User: The target is an Asp23/Gls24 family envelope stress response protein from Chloroflexota.

Target sequence: MNDQVSEKDISKTTISPEVLHKITRLTTLSVQGVSRMASVKNSLAQVFAQENAQGTKVLIKDDKVYADVYVVLFSDMNVRDISREIQERVSRAITEMVGLAVGGVNIHIMDIDFHA

Starting binder: NSSLSLSSKQKDLLIEIAFRVYQEYLSVLDEIERRSGGRERERERKIVKKVFLQKMSQILSIINQ

In silico complex, binder last:
Amino acid sequence: MNDQVSEKDISKTTISPEVLHKITRLTTLSVQGVSRMASVKNSLAQVFAQENAQGTKVLIKDDKVYADVYVVLFSDMNVRDISREIQERVSRAITEMVGLAVGGVNIHIMDIDFHA
Amino acid sequence: NSSLSLSSKQKDLLIEIAFRVYQEYLSVLDEIERRSGGRERERERKIVKKVFLQKMSQILSIINQ
């Protein structure tokens, strides 16, 4: 591994997966009806990587971003509408903030939180 | 202490700032869309987008160094 190769990192707009994870998390939490990110991603692989333990999975393939979002929603919410809004907002945020194309955003509803 | 490198906390703060800049940009776009005057609206959108992209590029450059 040669992380000192300057021809890519110095002259290019390279985005670390950490940035993509954080943008995805912040965007998702901004959607009305989302309670929190799901903690089910406590796998040793995620802890070992220390980059994306907050309920997101990000992959860059063929210059496109693919995101998986694991969330807990509040009760009495239309799951389909909220999922669609998360997909749309995350795709837009990544495209506009980072300039990368988005190939897909998958939403996984892991639990429901009740206000009381 | 490597004073030239960012801590994890500093990177988190910068990403949150970038996200706030993005949300403010969307708010300004919404305000422009509410106005009458279609051709002036398009000019305003282009100016605001250019400023947004410049700020975003600067913040992300710092984060990714």

Advisor: Every structure and binding outcome here is a computed prediction, not a measurement.

User: What happens with binder Phe19 to Ser plus Gln23 to Ile, in helix 1?

Advisor: Predicted affinity falls sharply. Phe19 rests against target Leu26, Thr27 and Met97, while Gln23 only grazes target Ser30. The mutant has no reliable bound structure. Losing the aromatic ring is a plausible cause, but this pair cannot separate the two mutations.

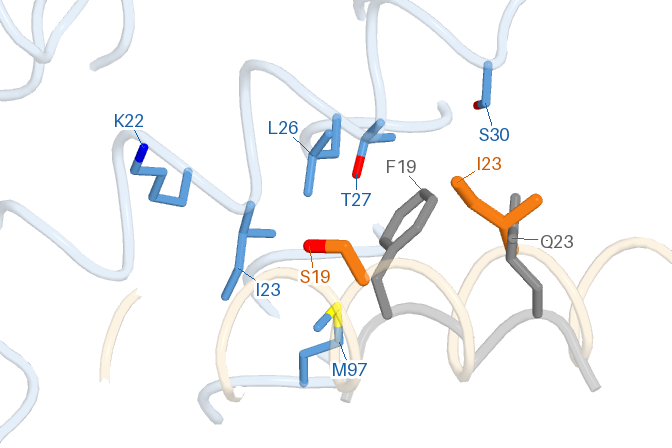
Phe19 to Ser and Gln23 to Ile near target Leu26, Thr27 and Ser30, with old side chains gray, new ones orange and target residues blue. Each close-up shows one of several predicted models, with close polar atoms joined by dashes; the text goes by what most predictions agree on, which may be fewer bonds.

User: And Tyr22 to Gln, on the same helix?

Advisor: There is a large fall in predicted affinity. Tyr22 lies against target Ala93, Glu96 and Met97 and hydrogen bonds to Glu96. The mutant cannot be placed with confidence; glutamine probably lacks the broad packing surface of the ring.

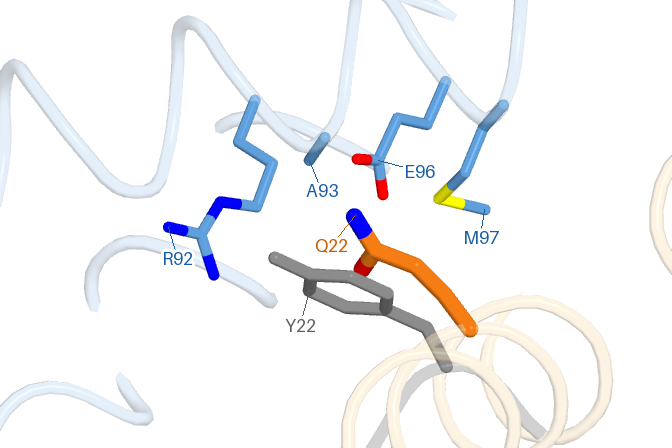
Tyr22 to Gln beside target Ala93, Glu96 and Met97.

User: What about Ile63 to Val, in the binder's helix 2?

Advisor: Predicted affinity rises, and this mutant becomes the reference. Both side chains only brush target Val19, and binder Tyr22 loses its hydrogen bond to target Glu96, so the contacts do not explain the gain.

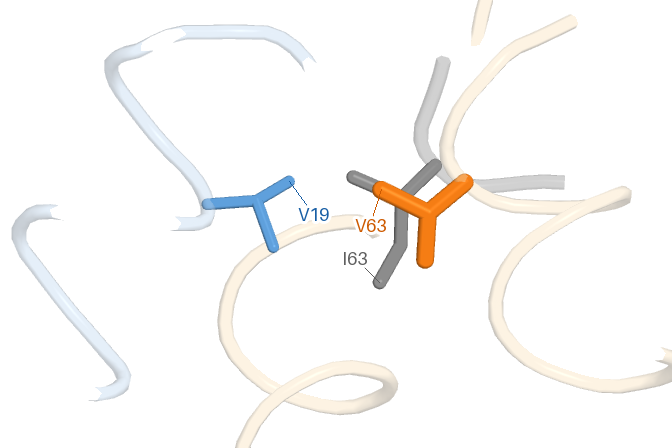
Ile63 to Val beside target Val19.

User: Tyr22 to Asn together with Phe52 to Tyr?

Advisor: Predicted affinity falls steeply. In the reference, Phe52 in helix 2 joins Tyr22 against target Glu96 and Met97. The mutant has no dependable pose, so the lost ring, the added hydroxyl or both could be responsible.

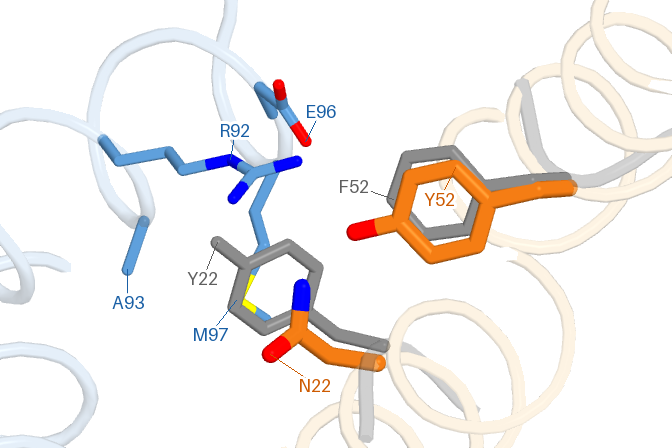
Tyr22 to Asn and Phe52 to Tyr, laid onto the reference pose near target Glu96 and Met97.

User: How does Ser57 to Asn fare?

Advisor: Predicted affinity is about the same, and the reference stays. Neither small polar side chain keeps a contact with the target from this spot in helix 2.

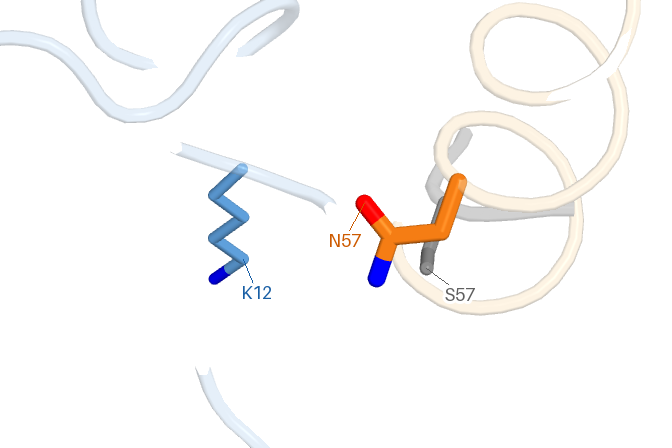
Ser57 to Asn, with target Lys12.

User: What does Tyr22 to His do?

Advisor: It makes predicted affinity fall a long way. Histidine touches target Ala93 and Met97 and hydrogen bonds to Glu96, but no longer packs against that glutamate. Binder Phe19 also leaves target Met97, although binder Leu26 reaches target Arg92. With the glutamine and asparagine mutants, this suggests that hydrogen bonding cannot replace tyrosine's larger ring.

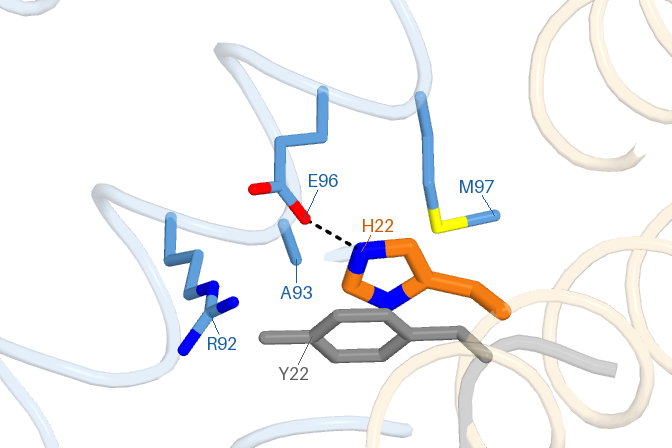
Tyr22 to His among target Arg92, Ala93, Glu96 and Met97.

User: And Ile47 to Glu, in helix 2?

Advisor: Predicted affinity holds level, so the mutation is not kept. Neither residue steadily touches the target. Binder Tyr22 regains its hydrogen bond to target Glu96 without evident benefit.

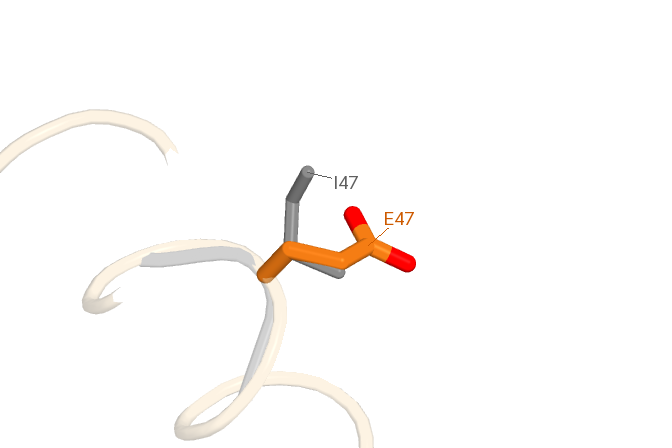
Ile47 to Glu, with the old binder laid onto the new pose.

User: What about Lys50 to Ile combined with Ser57 to Asn?

Advisor: Predicted affinity rises, and both mutations join Val63 in the reference. Neither helix 2 position has a lasting target contact, before or after. Binder Tyr22 recovers its hydrogen bond to target Glu96, while binder Asp12 loses its packing and salt bridge with target Lys22. Since Asn57 alone is neutral, Ile50 probably matters, by itself or in combination, but the contacts give no clear reason.

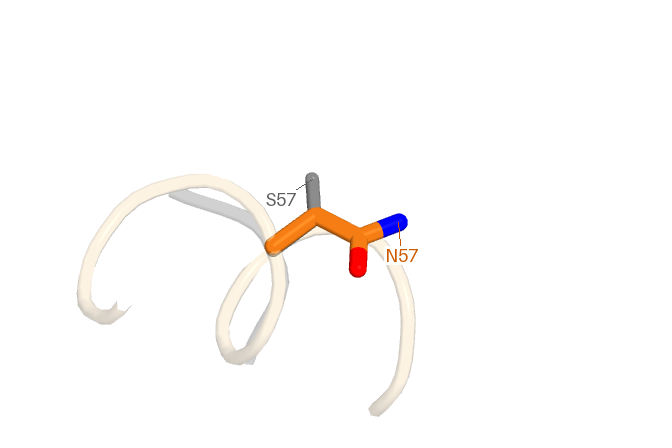
Ser57 to Asn in close-up.

User: Lys49 to Arg, next door?

Advisor: Predicted affinity hardly moves, and the reference stands. Lysine has no steady partner on the target, whereas arginine forms a salt bridge with target Glu96. Binder Tyr22 loses its hydrogen bond to that glutamate, so one interaction may simply replace another.

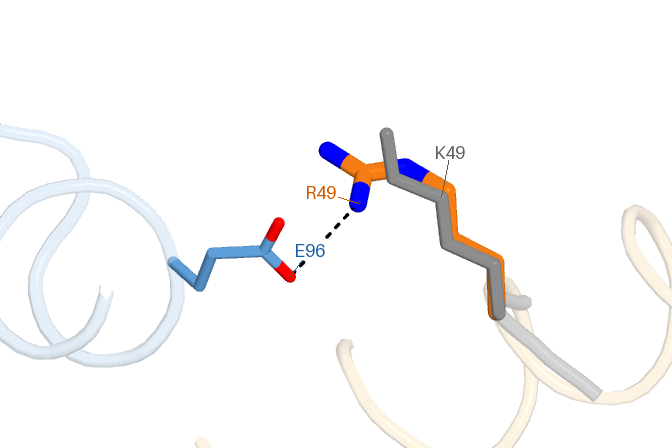
Lys49 to Arg beside target Glu96.

User: How about Phe19 to Leu?

Advisor: Predicted affinity falls heavily. Leucine still meets target Leu26 and Met97 but misses Thr27, and the hydrogen bond from binder Tyr22 disappears. Being hydrophobic seems insufficient here without phenylalanine's reach and flat face.

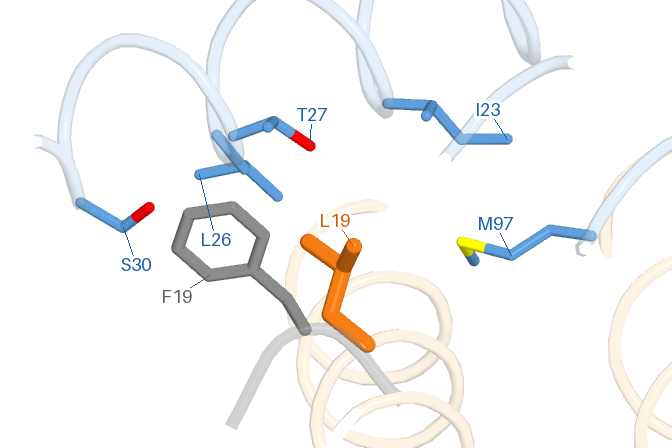
Phe19 to Leu near target Leu26, Thr27 and Met97.

User: Asp12 to Asn in helix 1, with Asn64 to Leu in helix 2?

Advisor: For this pair, predicted affinity falls. Asp12 sits near the like charge of target Glu18; neutral Asn12 only skims target Glu18 and Lys22. Leu64 keeps asparagine's contact with target Ile15 and adds Val19, but its side chain cannot hydrogen bond to the backbone of target Ser16 as Asn64 does. That loss may matter, though neither mutation is tested alone.

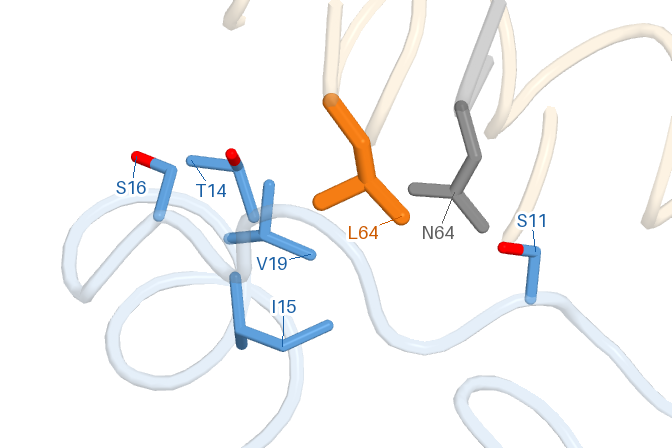
Asn64 to Leu near target Ile15, Ser16 and Val19.

User: What does Val28 to Ala change?

Advisor: Predicted affinity is essentially unchanged, and valine stays. Neither side chain engages the target from this part of helix 1. The salt bridge between binder Asp12 and target Lys22 returns, with no apparent gain.

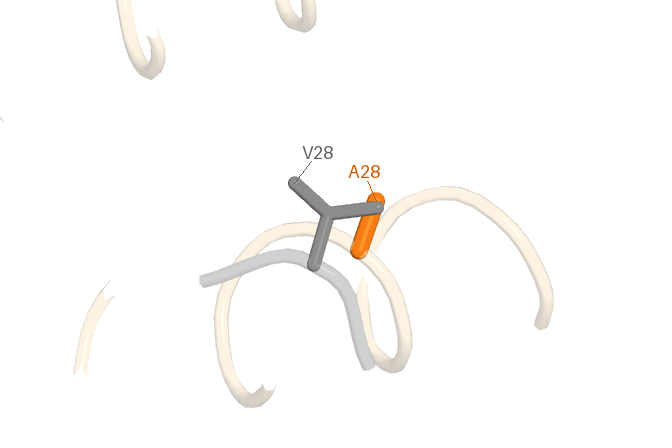
Val28 to Ala in close-up.

User: And Ser8 to Thr with Lys11 to Asn, early in helix 1?

Advisor: Predicted affinity falls. Thr8 gains a glancing contact with target Glu18, which both Lys11 and Asn11 touch only lightly, and binder Leu60 loses contact with target Val98. Removing a positive charge near a glutamate could be costly, but the two mutations are not separated.

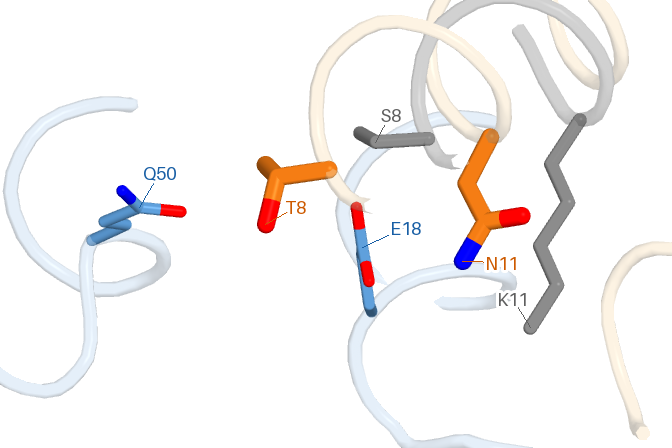
Ser8 to Thr and Lys11 to Asn, with target Glu18 and Gln50.

User: What about Met56 to Asn, in helix 2?

Advisor: Predicted affinity rises, so Asn56 enters the reference. Methionine simply leans on target Met97; asparagine keeps that contact and adds a hydrogen bond to its backbone. The short amide seems well placed, and its bond may outweigh the packing lost between binder Phe19 and target Met97 and between binder Leu60 and target Val98.

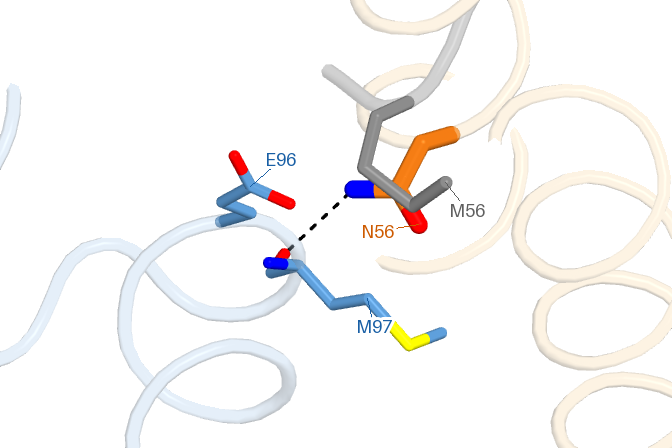
Met56 to Asn beside target Glu96 and Met97.

User: Ser2 to Asn?

Advisor: No real shift in predicted affinity follows, and the reference is unchanged. This position lies in the binder's opening loop, where neither residue holds on to the target.

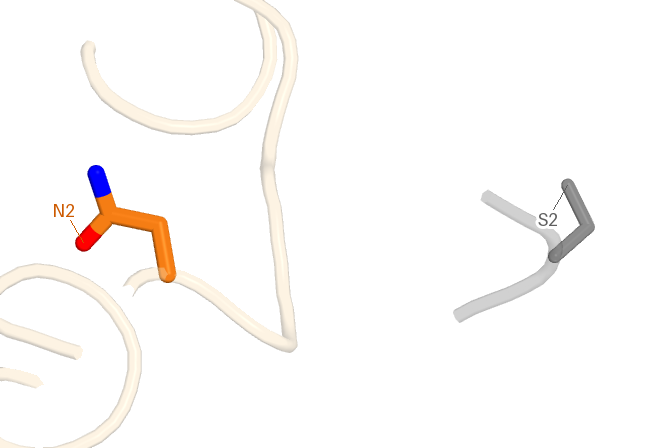
Ser2 to Asn, with the old binder laid onto the new pose.

User: How does Val63 to Leu do?

Advisor: Predicted affinity falls. In this reference Val63 sits against target Val19, which leucine scarcely meets. Binder Asn64 loses its hydrogen bond to the backbone of target Ser16, and binder Asp12 comes close to negatively charged target Glu18. As isoleucine also trails valine, the smaller side chain may let the helix settle better.

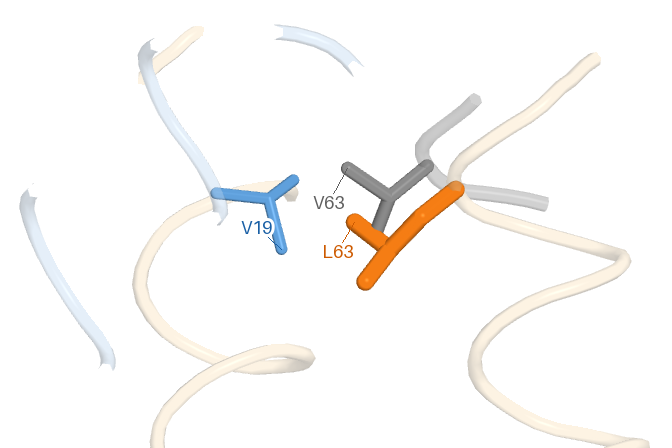
Val63 to Leu beside target Val19.

User: And Phe19 to Ser on its own?

Advisor: The fall in predicted affinity is large. Serine keeps contact with target Leu26 but loses Thr27, as leucine does. Binder Glu16 also loses its packing and salt bridge with target Lys22, and binder Val63 parts from target Val19. The ring appears to steady the wider interface, and its loss could account for the first mutant's result.

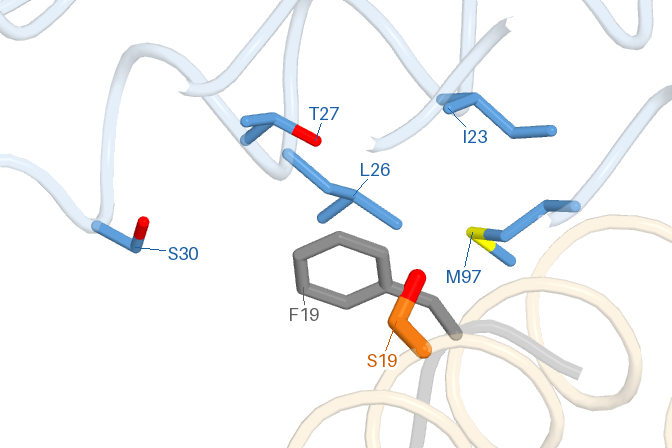
Phe19 to Ser near target Leu26 and Thr27.

User: Which design is best overall?

Advisor: The current reference, carrying Lys50 to Ile, Met56 to Asn, Ser57 to Asn and Ile63 to Val. Its predicted affinity is far above the starting binder's, and its interface is modelled with confidence.

Final binder: NSSLSLSSKQKDLLIEIAFRVYQEYLSVLDEIERRSGGRERERERKIVKIVFLQKNNQILSIVNQ

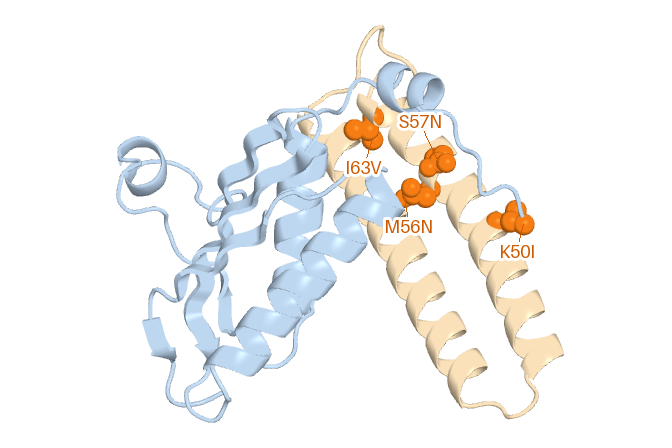
The final complex, with the target pale blue, the binder pale orange and the mutated side chains as orange spheres.

User: What does this target want from a binder?

Advisor: The predictions favor large aromatic rings on helix 1: Phe19 against target Leu26 and Thr27, and Tyr22 against target Ala93, Glu96 and Met97. On helix 2 they favor Asn56, bonding to the backbone of target Met97, a compact Val63 against target Val19, and possibly Asn64, bonding to the backbone of target Ser16.

Around these, binder Phe52 covers target Glu96 and Met97, binder Ile15 and Leu60 give hydrophobic contact with target Val19, and binder Asp12 and Glu16 form salt bridges with target Lys22, although none of these is mutated alone.

Above all, the predictions disfavor smaller side chains at binder positions 19 and 22, and less strongly a bulkier one at 63. An added salt bridge does not necessarily raise predicted affinity.